# Nanobody mutations against a long-chain-fatty-acid–CoA ligase

The target is a long-chain-fatty-acid–CoA ligase from Pteriomorphia, possibly a single domain of it.

Target sequence: MLCTWKGENVSTTEVANIITTLPFIIDANVYGITVPGHDGRAGMASIILKDNEEMSVEKLNAIYNHLEQKLPKYARPIVLRFERKMRTTGTFKNQKGDLMKEGFDPNIVSDPMYYLSTEAKSYMPLDKESYHHMLQSKL

Starting nanobody, numbered sequentially: QVQLAESGGGLVQPGGSLRLSCSASGGDIRFFEMGWYRQAPGKQRELVASIGEGGGGRTNYADSVKGRFTISRDNVEKRVYLEMNNLKPEDTAVYYCNARGLTKSYWGQGTQVTVSS

The predicted pose of the binder on its target:
């Protein structure tokens, strides 16, 4: 599937396939999001880790480095969302349409999220403060 | 895996205060939603307070403790705290620290809090 992110065509299937080659990831769903106050779409990925894996700085760095090596900058998801697996009542798998509608607002999305930081050379925690900063800065 | 150890429980009079501490090892608690649960004899374990991952900042409290209890975390020292003020006999329970990861939940062994008039 091709999507347009900041004027560039992006294969969401290709991006998802690249993400899932990482050994600690079981599944990835890649989609476009609208950033409030900005025109166009940007990339986001919702990721499920393999059983018994937990998030770490090492994994975030590994994802950043993997995507930097395999994808041009415009094709890299600017936000990662990590879905919690089978731990709560109402455990229906998120569908792409619902993921796109929820976006990346930490007041709406309770799953942990991380934003792309070329300064840090990693994905960094997306919280209310960094979300606010992203909306007011040049993305 | 993440291992959790609670401390700070004890016997206190109604209206008193306690501070529970949970120390973590074997993982980086920045990546876990941390929480305190309690279980009174003959009752089910219930959520007391939770605090979101890293800089998420989201906190949730049971209605029965709002305004009296405060959860906080120190990611550098790998500790989570529950400040309990204006304690009541109904707060008597074993208090458990919880770390909720992406794939598993991790629990401590619990610390007893007894509020006796």

All structures and binding outcomes here come from computed predictions, and none is measured.

## Round 1: E53I/T103Y

The E53I/T103Y variant is predicted to bind more strongly than the starting design and becomes the reference. In CDR2, Glu53 forms a salt bridge with target Arg84, whereas Ile53 packs against target Pro112, Tyr114 and Pro125, a surface suited to a nonpolar side chain. Binder Glu33 takes over the salt bridge.

In CDR3, Tyr103 gives up threonine's side-chain hydrogen bonds to target Glu53 and Glu54, but lies against target Asp51 and Asn52 and hydrogen-bonds to the latter. Either mutation could account for the gain.

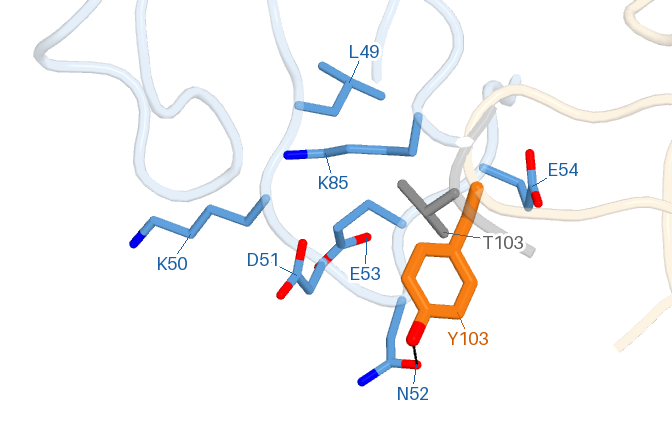
T103Y near target Asp51, Asn52 and Glu54, with the old side chain gray, the new one orange and target residues blue. Dashes in these pictures mark polar contacts in a single prediction; a bond that most other predictions lack is treated as absent in the text.

## Round 2: F32Y/Y106F

With F32Y/Y106F, predicted binding is on par with the reference, which stays. Phe32 in CDR1 and Tyr106 in CDR3 both rest against target Glu54, and Tyr106 also hydrogen-bonds to it. Tyr32 only grazes that residue, and Phe106, lacking the hydroxyl, makes no lasting contact. Binder Tyr103 trades its bond to target Asn52 for contacts with Leu49, Lys50 and Lys85, which may compensate.

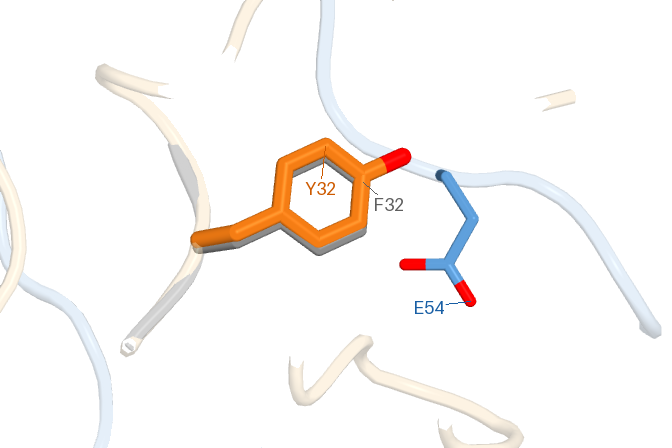
F32Y beside target Glu54.

## Round 3: R100L

R100L is a neutral change for predicted binding and is not kept. Arg100 in CDR3 lies against target Arg84, bringing positive charges together. Leucine removes that repulsion and touches both Arg84 and Met86. These contacts do not explain the lack of a gain.

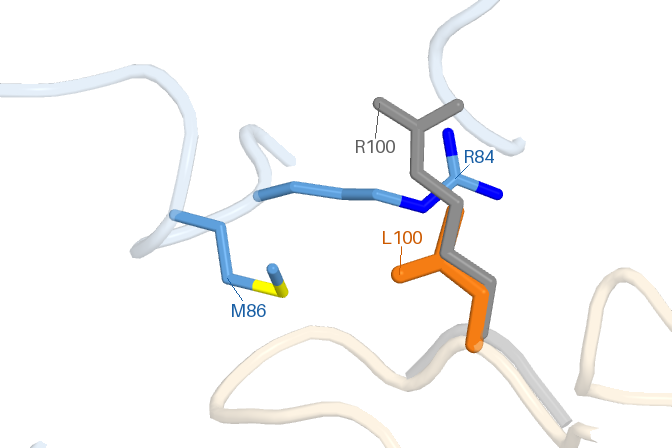
R100L with target Arg84 and Met86.

## Round 4: G54S/L102K

Predicted affinity falls sharply after G54S/L102K, and the pair is discarded. The variant has no reliable pose. In the reference, Leu102 of CDR3 sits among target Leu49, Met55, Phe82 and Pro112, while its backbone hydrogen-bonds to Glu54 and Lys85. Burying a charged lysine in this hydrophobic pocket is probably costly. Gly54 in CDR2 only brushes target Pro125 and Asp127, but serine could disturb the loop there.

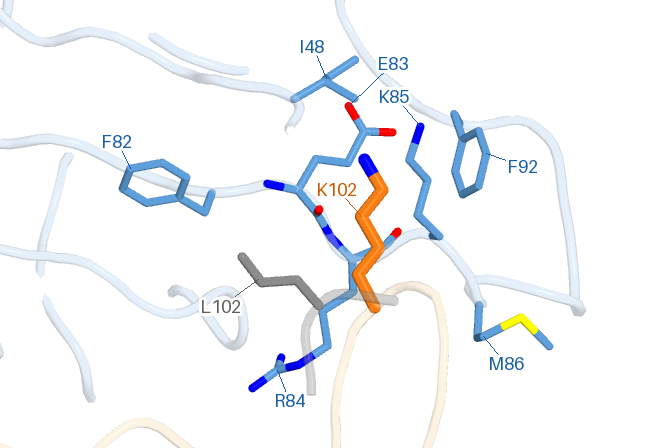
L102K laid onto the earlier design's pose, near target Phe82, Arg84, Lys85 and Met86.

## Round 5: G101A

G101A makes modelled binding drop steeply and is rejected. Gly101 has only marginal contact with target Glu54 and Arg84, yet adding a methyl group leaves no dependable pose. CDR3 may need glycine's small size or backbone freedom to seat the neighboring Leu102.

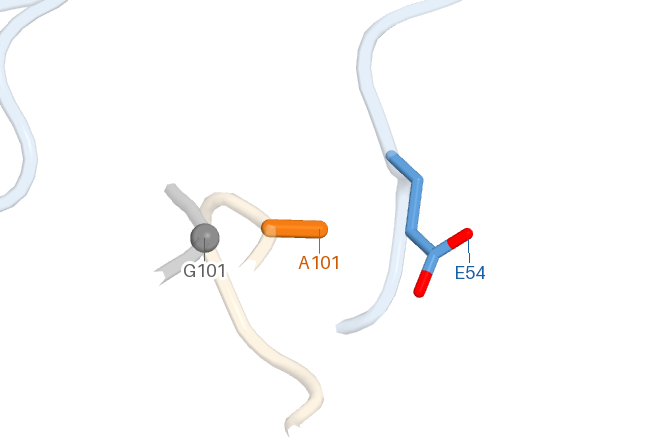
G101A beside target Glu54.

## Round 6: L102W/Y103G

The L102W/Y103G variant loses much predicted strength against the reference and is dropped. It cannot be placed on the target with confidence. Tryptophan may be too bulky for the pocket that holds Leu102, while glycine removes the ring that meets target Asp51 and Asn52. Their separate costs are unknown.

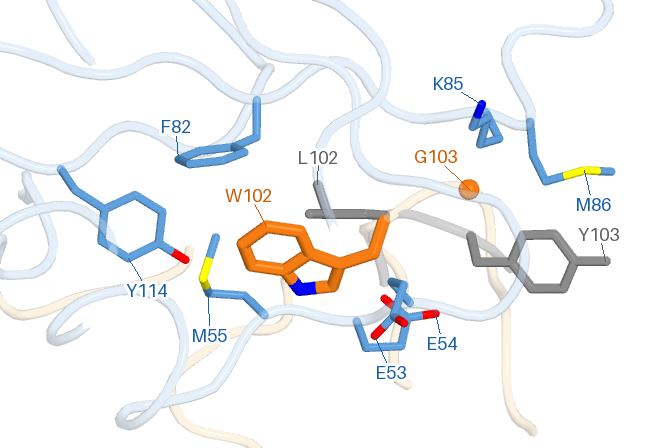
L102W/Y103G laid onto the earlier design's pose, near target Glu54, Met55, Phe82 and Lys85.

## Round 7: I53S

I53S likely binds more loosely than the reference, according to the model, so isoleucine stays. Small, polar serine loses the packing on target Pro112, Tyr114 and Pro125. Binder Phe31 also leaves target Pro125, and the backbone of binder Gly55 loses its hydrogen bond to target Asp127. Ile53 therefore seems to support neighboring contacts as well as its own.

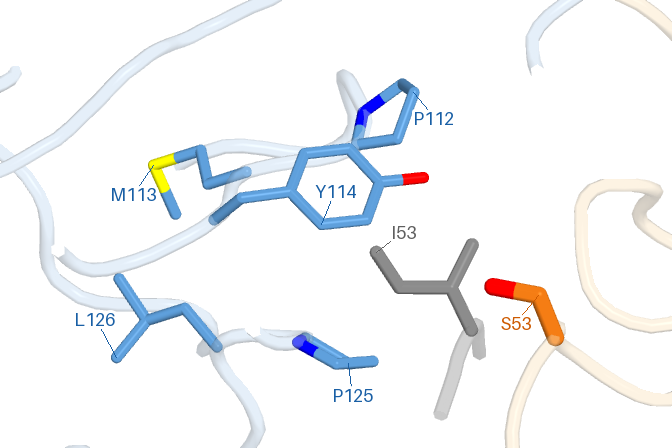
I53S facing target Pro112, Tyr114 and Pro125.

## Round 8: R30Y/R100Y

R30Y/R100Y is a major setback for predicted binding and is not carried forward. Arg30 in CDR1 only skims target Val57, Met124 and Pro125, and Arg100 lies against target Arg84. With tyrosine at both, no trustworthy pose emerges. Since leucine is tolerated at 100, lost charge there is an unlikely cause. A rigid ring may fit poorly at either site.

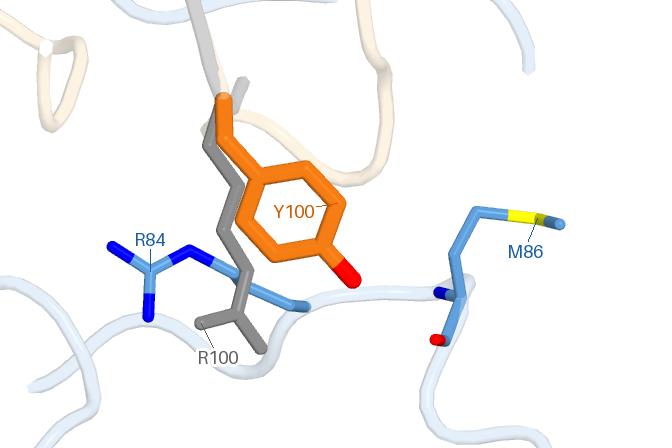
R100Y laid onto the earlier design's pose, beside target Arg84 and Met86.

## Round 9: R58L/Y106L

Computed affinity decreases with R58L/Y106L, leaving the reference unchanged. In CDR2, Leu58 still touches target Asn107 but cannot make arginine's hydrogen bond to its backbone. Leu106 loses contact with target Glu54, as does binder Phe32, and binder Leu102 slips off target Met55. Round 2 tolerates losing the Tyr106 contacts, so that loss alone may not explain the decline.

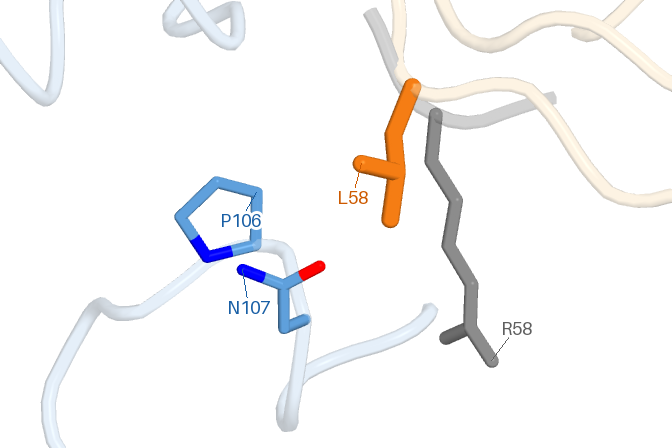
R58L near target Pro106 and Asn107.

## Round 10: R58I

With R58I, modelled binding rises, and this variant becomes the reference. Isoleucine gives up the contacts with target Asn107 and packs against Pro106 and Lys128 instead. Its branched side chain plausibly suits the proline ring and the lysine's hydrocarbon stem. Leu58 does not make these contacts in round 9, so shape may matter alongside hydrophobicity.

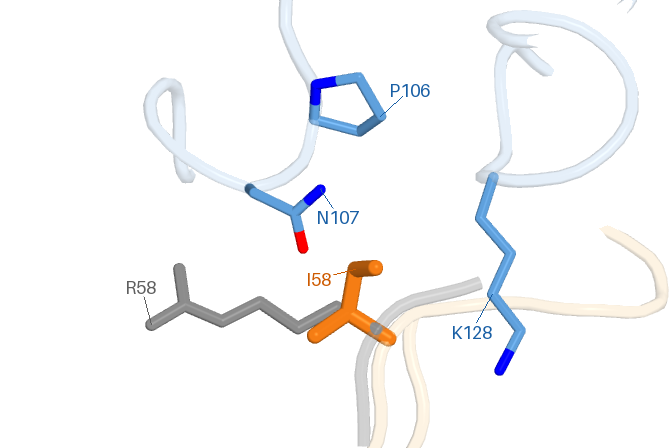
R58I with target Pro106, Asn107 and Lys128.

## Round 11: R30Q/G56K

The R30Q/G56K variant gains predicted strength and replaces the reference. Gln30 remains peripheral, just brushing target Pro125. In CDR2, Lys56 keeps glycine's backbone hydrogen bond to target Asp127, adds one to the backbone of Lys128, and packs against Asp127 and Glu129. A positive side chain suits this acidic patch, although neither mutation is tested alone.

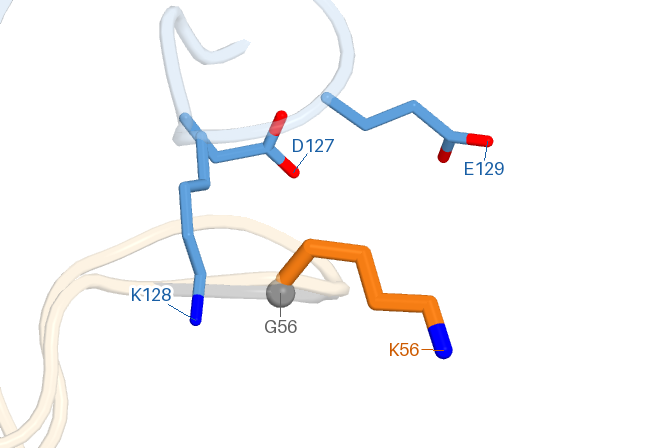
G56K with target Asp127, Lys128 and Glu129.

## Round 12: I53Q/K56G

I53Q/K56G is predicted to bind less tightly than the reference and is set aside. Gln53 keeps the packing on target Pro112, Tyr114 and Pro125, and adds hydrogen bonds to Tyr114 and the backbones of Met113 and Leu126. Gly56 retains the backbone bonds but loses the side-chain contacts with target Asp127 and Glu129. That loss, or the cost of stripping water from glutamine, may outweigh the new bonds.

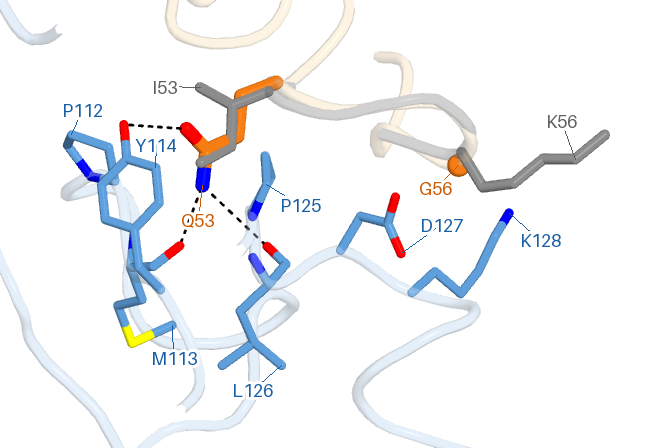
I53Q/K56G with target Pro112, Tyr114, Pro125, Asp127 and Lys128.

## Round 13: I53L/G57I

I53L/G57I is a large setback for predicted binding and is discarded. Leu53 keeps only target Pro112 from isoleucine's patch. Gly57 in CDR2 lightly touches target Asp127 and Lys128, while Ile57 finds no stable partner. The salt bridge from binder Glu33 and the bond from binder Lys56 to target Lys128 also disappear. Either mutation could be displacing the loop.

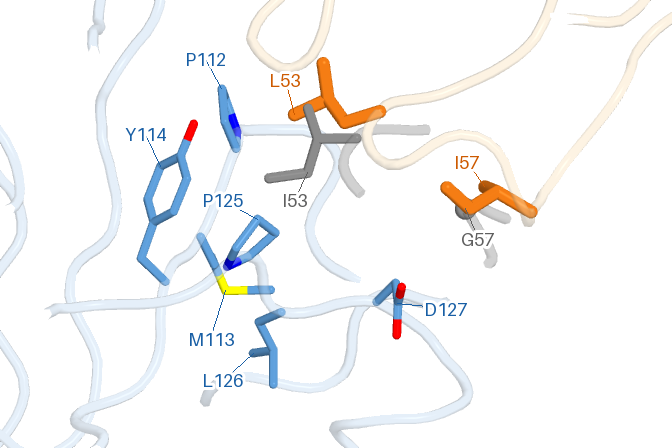
I53L/G57I near target Pro112, Tyr114, Pro125 and Asp127.

## Round 14: K104L

Predicted affinity is maintained after K104L, and the reference keeps lysine. This CDR3 position hydrogen-bonds to target Glu54 through its backbone, which leucine does too. Binder Tyr103 loses its bond to target Asn52 without evident cost.

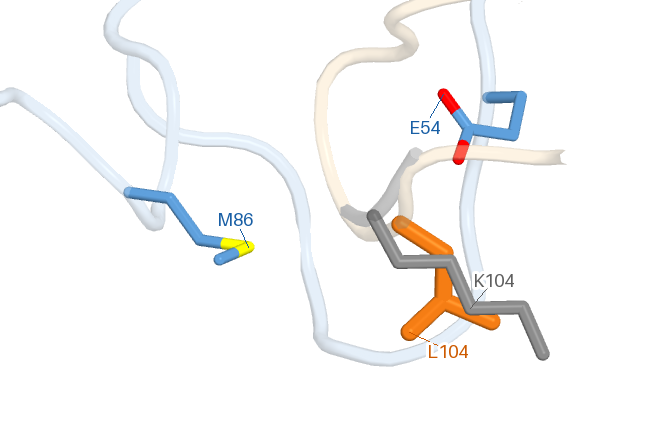
K104L near target Glu54 and Met86.

## Round 15: D28Y/G57E

With D28Y/G57E, modelled binding drops sharply, and the pair is rejected. Asp28 in CDR1 only grazes target Val57, and neither Tyr28 nor Glu57 makes a persistent contact. Binder Phe31 loses target Pro125, and binder Leu102 loses target Met55. Glutamate could be repelled by target Asp127, but the similar result with Ile57 suggests that this position needs glycine. Both replacements come paired with another mutation, so this remains uncertain.

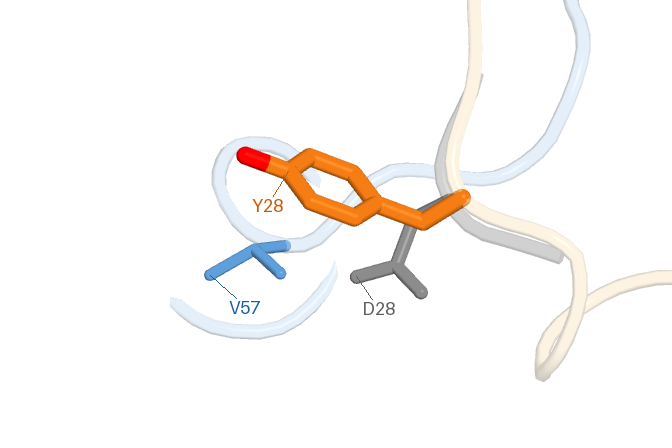
D28Y beside target Val57.

## What the target wants from a binder

The best design is the round 11 variant, R30Q/E53I/G56K/R58I/T103Y. It has a confidently modelled interface and is predicted to bind far better than the starting nanobody.

Final sequence: QVQLAESGGGLVQPGGSLRLSCSASGGDIQFFEMGWYRQAPGKQRELVASIGIGGKGITNYADSVKGRFTISRDNVEKRVYLEMNNLKPEDTAVYYCNARGLYKSYWGQGTQVTVSS

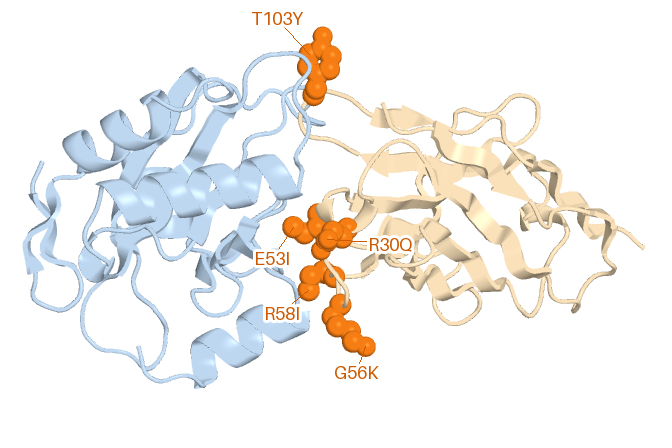
The final complex, with the target pale blue, the binder pale orange and side chains that differ from the start as orange spheres.

In CDR3, the predictions favor Gly101 followed by Leu102, which fills the hydrophobic pocket at target Leu49, Met55, Phe82 and Pro112. Tyr103 covers target Asp51 and Asn52, and the loop's backbone hydrogen-bonds to target Glu54. Positions 100 and 104 each tolerate leucine.

In CDR2, they favor branched, nonpolar isoleucine at 53, against target Pro112, Tyr114 and Pro125, and at 58, against Pro106 and Lys128. Positively charged Lys56 appears to suit target Asp127 and Glu129. In CDR1, Phe31 packs against target Met55, Val57, Leu60 and Tyr114, and acidic Glu33 pairs with target Arg84, though neither is mutated here.

The clearest changes to avoid are alanine at 101 and serine at 53. Paired mutations also argue, less directly, against charge or extra bulk at 102 and against replacing Gly57.